Scientist: The target is an SCP2 domain-containing protein from Fictibacillus: MLNVSFWENQIARSPYLPLFGIRERPTFHIESERTVIIRYKEGTVPMKISISGDSRDLSLLFEGKEKLSKLLRESRIEFDGAFKQRLKWEAVLFLASQWEELKTTVLFSK

The starting minibinder is: SKLEIILALIPAMVALFLEDEEEEEEEEEEEIEEIKERVESALSSSSSVEEALEIARGYLSEIFGPEKAEKIIEKIKELL

Backbone model:
């Protein structure tokens, strides 16, 4: 089961988004249980990427447990977006494991 | 860990510096991905932050040359 709202909230709290000029909260939207669409702004420029895969691989990716490039190389997900955006989002998503683990621990303890 | 942070930051810093260079060639993308995979493999055997930064310097030097690679490494150190 995809928990898009949880991933959106975790990513929105990442201290690394401003590094890439993303200062407003990105929005995550899911289509057909297998495609996550991320809309955001770099500065004032509206941007969109999409990531498609089965629910397990998407969960691994968005929880920072598996790298975007590895999942792409193994043909487990598809990425639609510019190359530079792929590099940026690989970092944002992989670093989420550091932030997400702290958040998950707090949530589970309550 | 700091090693995982370094691993994740390197491709992001490449993307950031590529925007400043205004480069848009598709062949460059494949070359960068190949170099990235080679460096990621080498980093998996690293046991220290200093060793990881030296490997990253090599990767960045292949893409941007040694002068710019040093600037990028300094920026990465500021983010750690």

Every structure and outcome here comes from computation rather than measurement.

How does mutating the binder's alanine 15 to valine and glutamate 33 to tyrosine fare against our starting template?

Colleague: It's predicted to fare worse. In the template, Ala15 on helix 1 nestles against target Lys84, Leu87 and Lys88, while Glu33 on helix 2 pairs with target Arg86. The design has no reliable pose, so crowding and a lost salt bridge are only guesses.

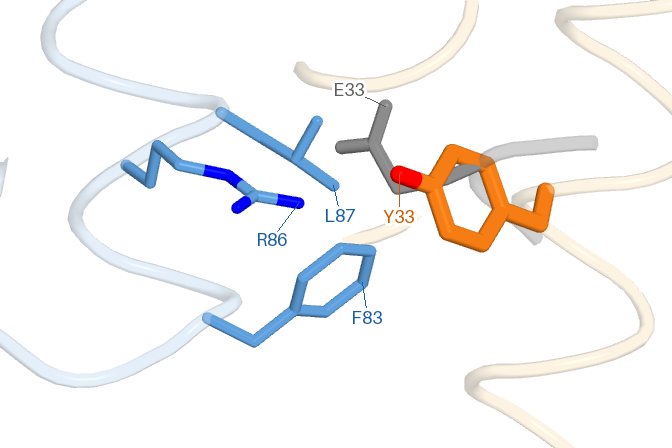
Glutamate 33 to tyrosine, old side chain gray and new orange, with target Phe83, Arg86 and Leu87 in blue. The close-ups each come from a single predicted structure, whose polar contacts are dashed; a bond that most other predictions lack is treated as absent in the text.

Scientist: Where does proline 11 to asparagine, glutamate 29 to aspartate and leucine 79 to valine land?

Colleague: Below the template, as modelled, with its placement uncertain. Binder Pro11 and Leu79 only graze the target, but Glu29 rests on target Phe83, which shorter aspartate may struggle to reach.

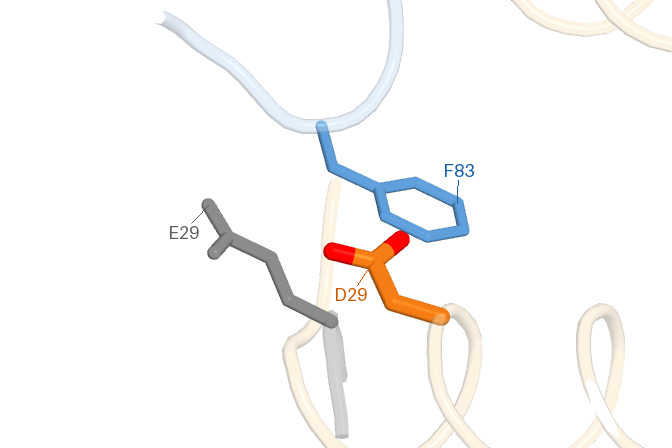
Glutamate 29 to aspartate, beside target Phe83.

Scientist: Is methionine 13 to tyrosine, leucine 18 to aspartate and lysine 36 to histidine an upgrade?

Colleague: No, a predicted downgrade, without a dependable pose. Binder Leu18's packing on target Lys84 may suffer, as may Lys36's bonds to target Ser69 and Glu90.

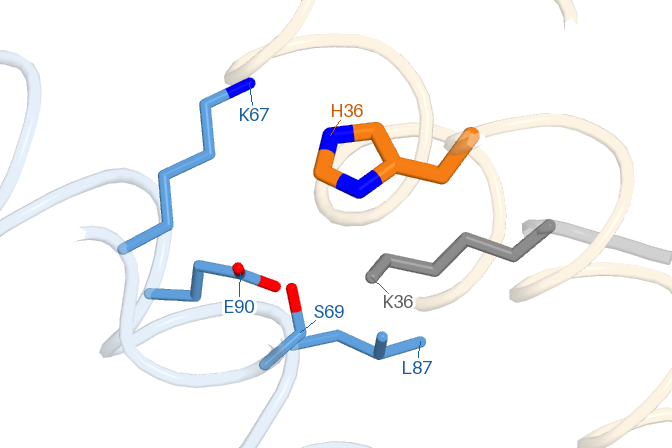
Lysine 36 to histidine, near target Ser69 and Glu90.

Scientist: How does serine 1 to histidine with alanine 15 to glycine fare?

Colleague: Worse, in the prediction, and its position is unresolved. Binder Ser1 merely brushes target Gln98, whereas glycine removes Ala15's packed methyl group and might loosen the helix.

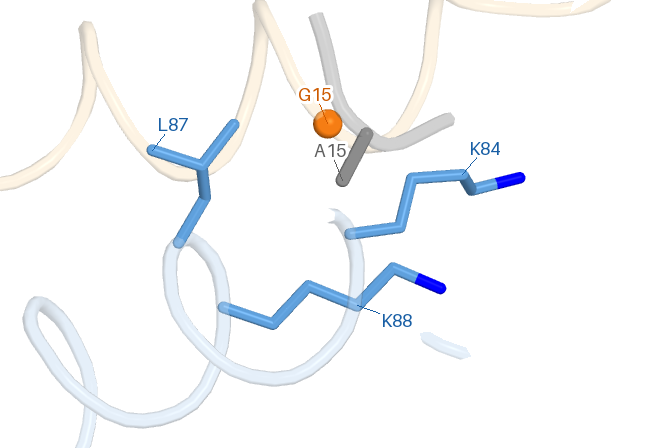
Alanine 15 to glycine, with target Lys84, Leu87 and Lys88.

Scientist: Where does alanine 15 to methionine with lysine 36 to glutamate land?

Colleague: Below the template, with no trustworthy computed pose. Methionine may be too bulky for alanine's spot, and glutamate would bring a like charge toward target Glu90.

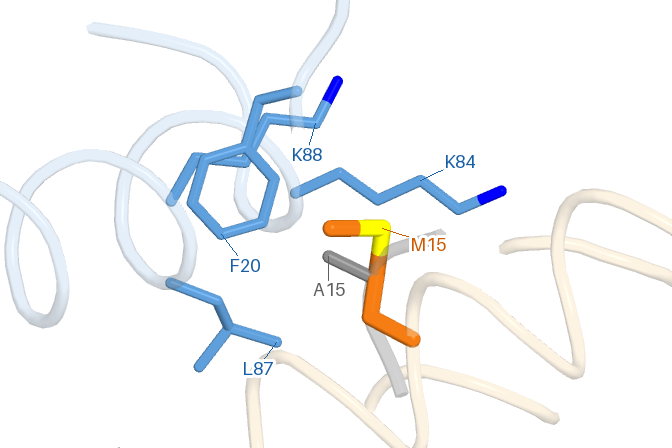
Alanine 15 to methionine, among target Phe20, Lys84, Leu87 and Lys88.

Scientist: Is methionine 13 to glutamate, glutamate 33 to arginine and glutamate 40 to alanine an upgrade?

Colleague: No, it's modelled as a downgrade. No clear pose emerges, but it removes the acids that pair with target Arg86 and Lys67.

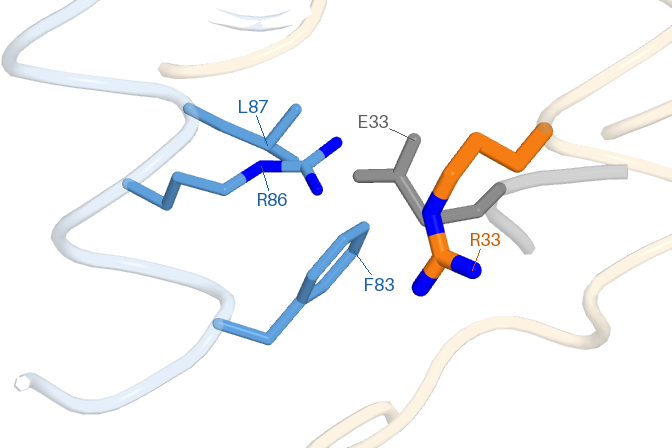
Glutamate 33 to arginine, near target Phe83 and Arg86.

Scientist: How about leucine 9 to phenylalanine, lysine 36 to tyrosine and glutamate 37 to arginine?

Colleague: That's expected to fare worse. Its placement is doubtful, though giving up salt bridges to target Glu90 and Arg73 is a plausible cost.

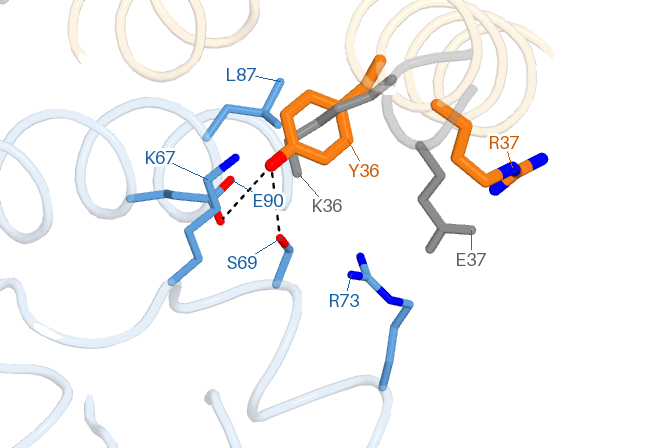
Lysine 36 to tyrosine and glutamate 37 to arginine, near target Arg73 and Glu90.

Scientist: Where does leucine 9 to isoleucine land alone?

Colleague: Below the template, without a convincing predicted pose. Binder Leu9 only skims target Leu95, so the contacts don't explain it.

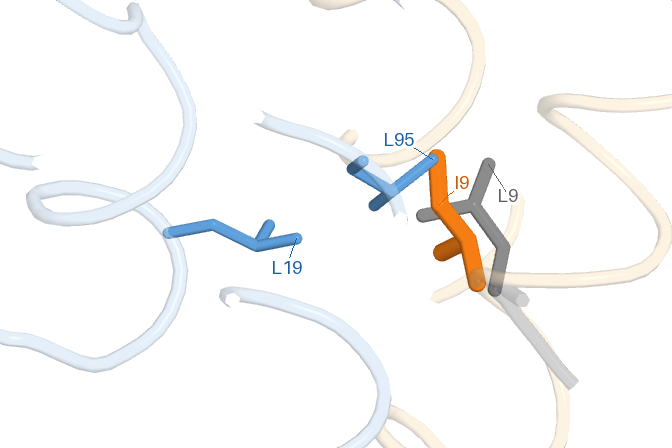
Leucine 9 to isoleucine, with target Leu19 and Leu95.

Scientist: Is alanine 12 to glycine with valine 39 to isoleucine an upgrade?

Colleague: Yes, a predicted upgrade, and it becomes the template. Binder Ala12 presses on target Phe20; glycine just grazes it, and position 39 makes no lasting contact either way. Binder Pro11, Met13 and Val14 gain packing on target Glu90, Leu19 and Leu87 respectively, although the hydrogen bond to target Ser69 goes. Losing the methyl may let helix 1 settle closer.

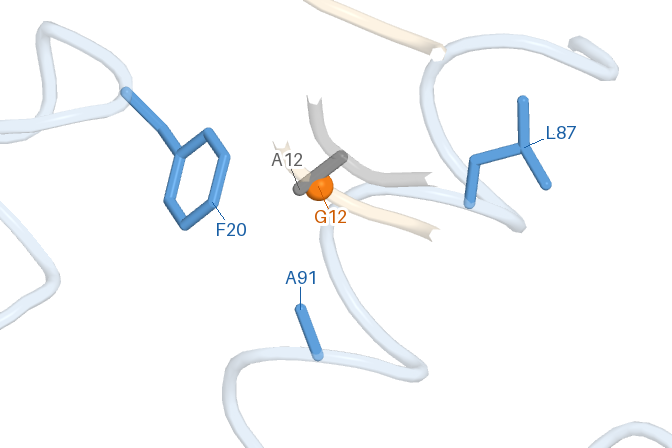
Alanine 12 to glycine, facing target Phe20, Leu87 and Ala91.

Scientist: How does alanine 8 to glycine fare?

Colleague: Far better, by prediction, so it's carried forward. Binder Ala8 sits against target Phe94 and Leu95, which glycine touches only lightly. Meanwhile binder Glu4 gains packing on target Gln98, and Pro11 on target Ala91. Glycine usually costs helix stability, but positions 8 and 12 lie a turn apart and probably form a flat face that allows a close approach.

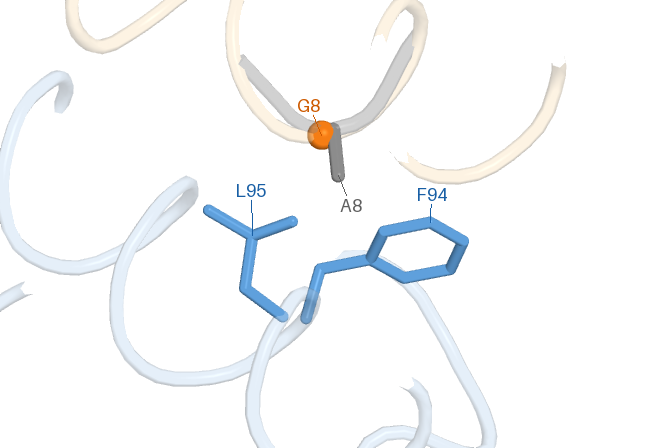
Alanine 8 to glycine, facing target Phe94 and Leu95.

Scientist: Where does glutamate 4 to valine, glutamate 29 to glycine and lysine 36 to glutamate land?

Colleague: Below the template, as computed. Binder Val4 adds contact with target Phe94, but Gly29 gives up most contact with target Phe83. This template's Lys36 engages target Ser69, Leu87 and Glu90; glutamate trades all that for likely repulsion from Glu90.

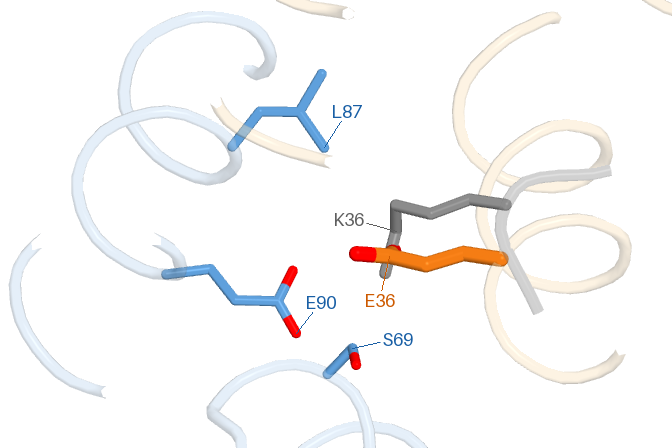
Lysine 36 to glutamate, with target Ser69, Leu87 and Glu90.

Scientist: Is isoleucine 5 to threonine, valine 14 to isoleucine and lysine 77 to arginine an upgrade?

Colleague: Yes, a modelled upgrade, and all three join the template. Binder Thr5 eases off target Leu95, Ile14 keeps valine's contact with target Leu87, and position 77 stays off the interface. Binder Glu24 gains a salt bridge to target Lys84, while Glu33 leaves target Phe83. No single mutation can take the credit.

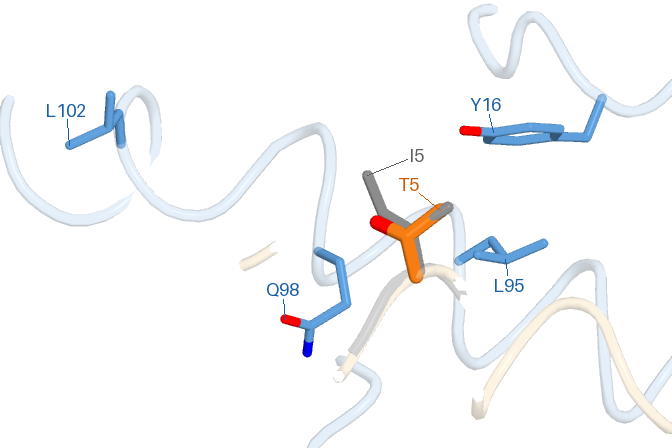
Isoleucine 5 to threonine, near target Tyr16 and Leu95.

Scientist: How does glutamate 24 to glycine fare?

Colleague: About equally, in the prediction, so the template stays. This loop residue loses its bridge to target Lys84, but binder Asp20 forms one instead, perhaps compensating.

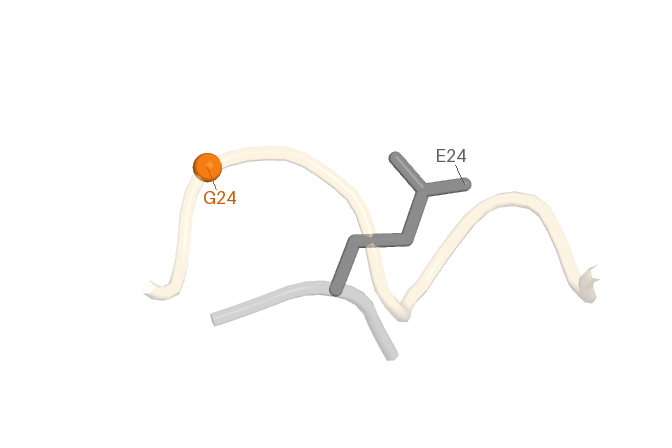
Glutamate 24 to glycine, with the old binder laid onto the new pose.

Scientist: Where does alanine 15 to isoleucine, leucine 16 to glutamate and glutamate 37 to valine land?

Colleague: Far below the template, with no credible modelled pose. Isoleucine may crowd target Leu87 and Lys88, glutamate would put charge against hydrophobic target Leu19 and Phe20, and valine cannot pair with target Arg73.

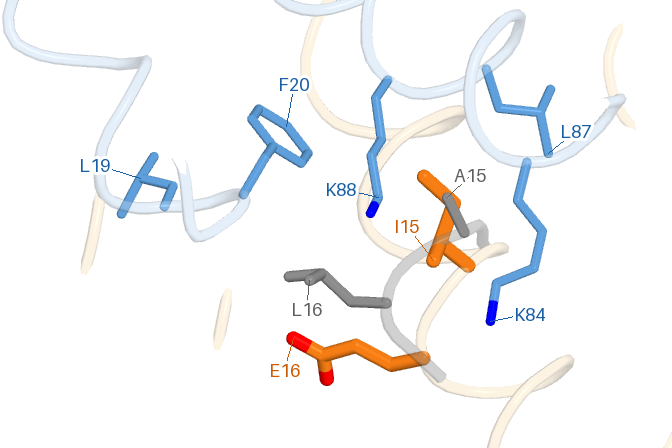
Alanine 15 to isoleucine and leucine 16 to glutamate, near target Leu19, Phe20 and Leu87.

Scientist: Is glutamate 4 to tyrosine, leucine 16 to lysine and glutamate 37 to phenylalanine an upgrade?

Colleague: No, a predicted sideways move, which isn't kept. Binder position 4 shifts from target Gln98 to Phe94. Lys16 loses target Phe20 but still lies along target Leu19, hydrogen-bonding to its backbone. Phe37 forfeits the bridge to target Arg73. Gains and losses may cancel.

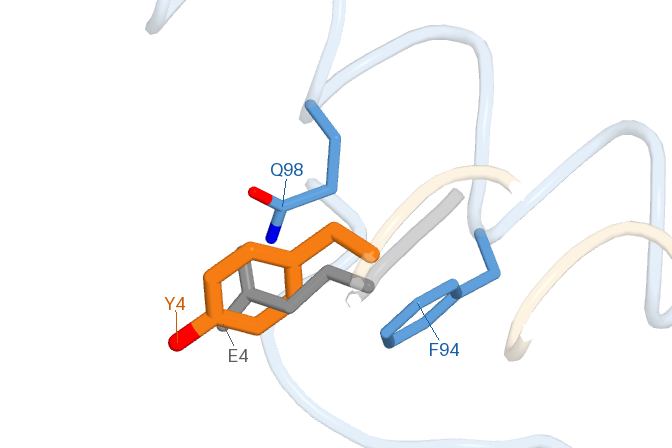
Glutamate 4 to tyrosine, with target Phe94 and Gln98.

Scientist: How does proline 11 to methionine, leucine 18 to serine and glutamate 29 to methionine fare?

Colleague: Worse, as modelled. Binder Met11 swaps target Leu87 for Ala91 and Phe94, and Met29 holds onto target Phe83. Ser18 keeps the backbone hydrogen bond to target Lys84 but loses leucine's packing. Binder Leu7, Ile14 and Glu24 also lose contacts, suggesting a shifted fit.

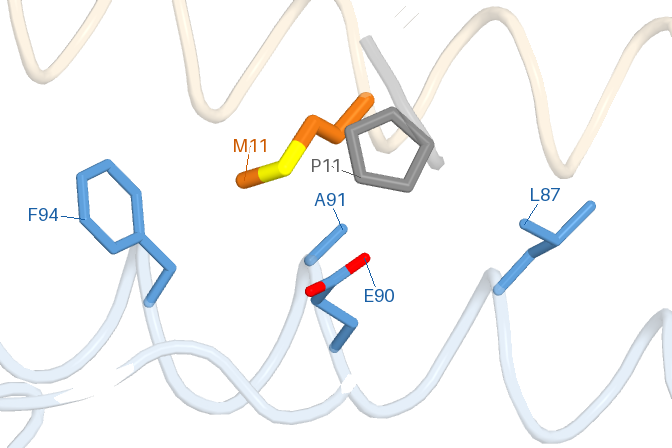
Proline 11 to methionine, among target Leu87, Glu90, Ala91 and Phe94.

Scientist: Where does proline 11 to asparagine, leucine 18 to isoleucine and glutamate 29 to isoleucine land?

Colleague: Far below the template, by prediction. Binder Asn11 loses proline's packing on target Leu87 and Glu90, Ile18 retains only the backbone bond, and Ile29 still meets target Phe83. Binder Leu7, Ile14 and Glu24 lose contacts again. Asparagine packs less than methionine here, which may explain the larger drop.

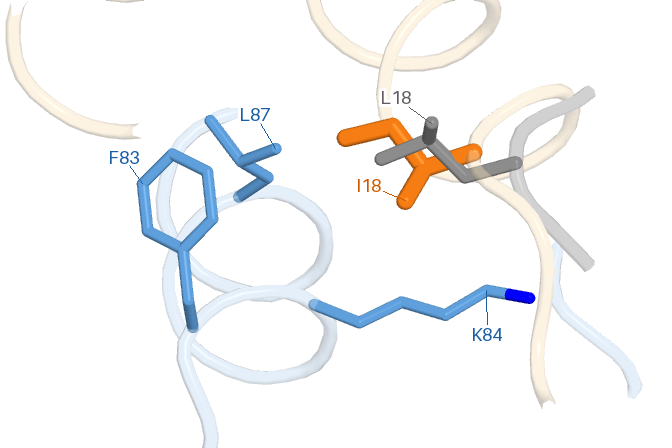
Leucine 18 to isoleucine, near target Phe83, Lys84 and Leu87.

Scientist: Is proline 11 to alanine with alanine 15 to arginine an upgrade?

Colleague: No, a large predicted downgrade, with no settled pose. Both original residues lean on target Leu87, and arginine would plausibly force bulk and positive charge beside target Lys84 and Lys88.

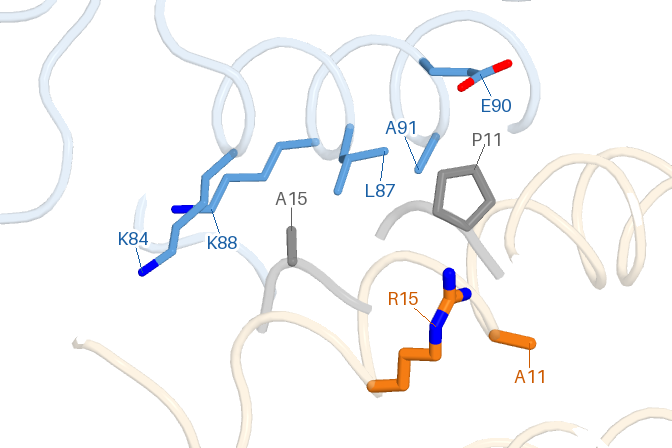
Proline 11 to alanine and alanine 15 to arginine, laid onto the template's pose near target Lys84, Leu87 and Lys88.

Scientist: Which design is best overall?

Colleague: The one carrying Thr5, Gly8, Gly12, Ile14, Ile39 and Arg77. It has a confidently modelled interface and is predicted to bind far better than the start: SKLETILGLIPGMIALFLEDEEEEEEEEEEEIEEIKERIESALSSSSSVEEALEIARGYLSEIFGPEKAEKIIEKIRELL

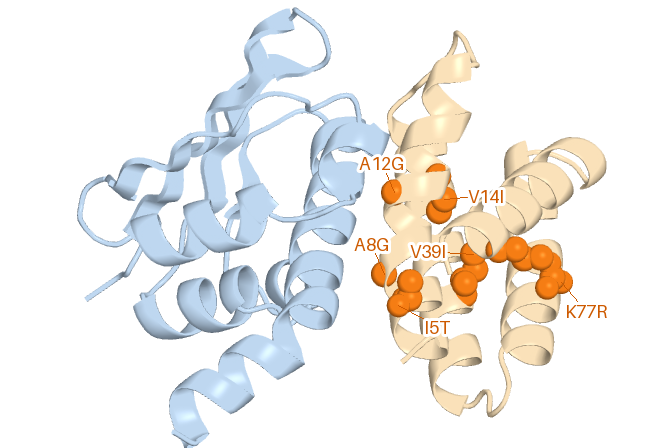
The final complex, target pale blue and binder pale orange, with mutated side chains as orange spheres.

Scientist: So what does this target want from a binder?

Colleague: The predictions favor a flat face on helix 1 against target Phe20, Ala91, Phe94 and Leu95: glycine at binder position 8, and probably at 12, though that mutation is never isolated. Around it they favor nonpolar packing, with binder Pro11, Ile14 and Ala15 on target Leu87, Leu16 on target Leu19 and Phe20, and Leu18 on target Lys84.

On helix 2 they favor complementary charges, with binder Glu33, Lys36, Glu37 and Glu40 meeting target Arg86, Glu90, Arg73 and Lys67 respectively. Binder Glu24 looks dispensable, and positions 4, 16 and 37 show some latitude.

They disfavor isoleucine at binder position 9 and designs that replace Pro11, Ala15, Leu18, Glu33 or Lys36. Those replacements always come with other mutations, so individual blame is uncertain, but bulk at 15 and an acid at 36 look especially worth avoiding.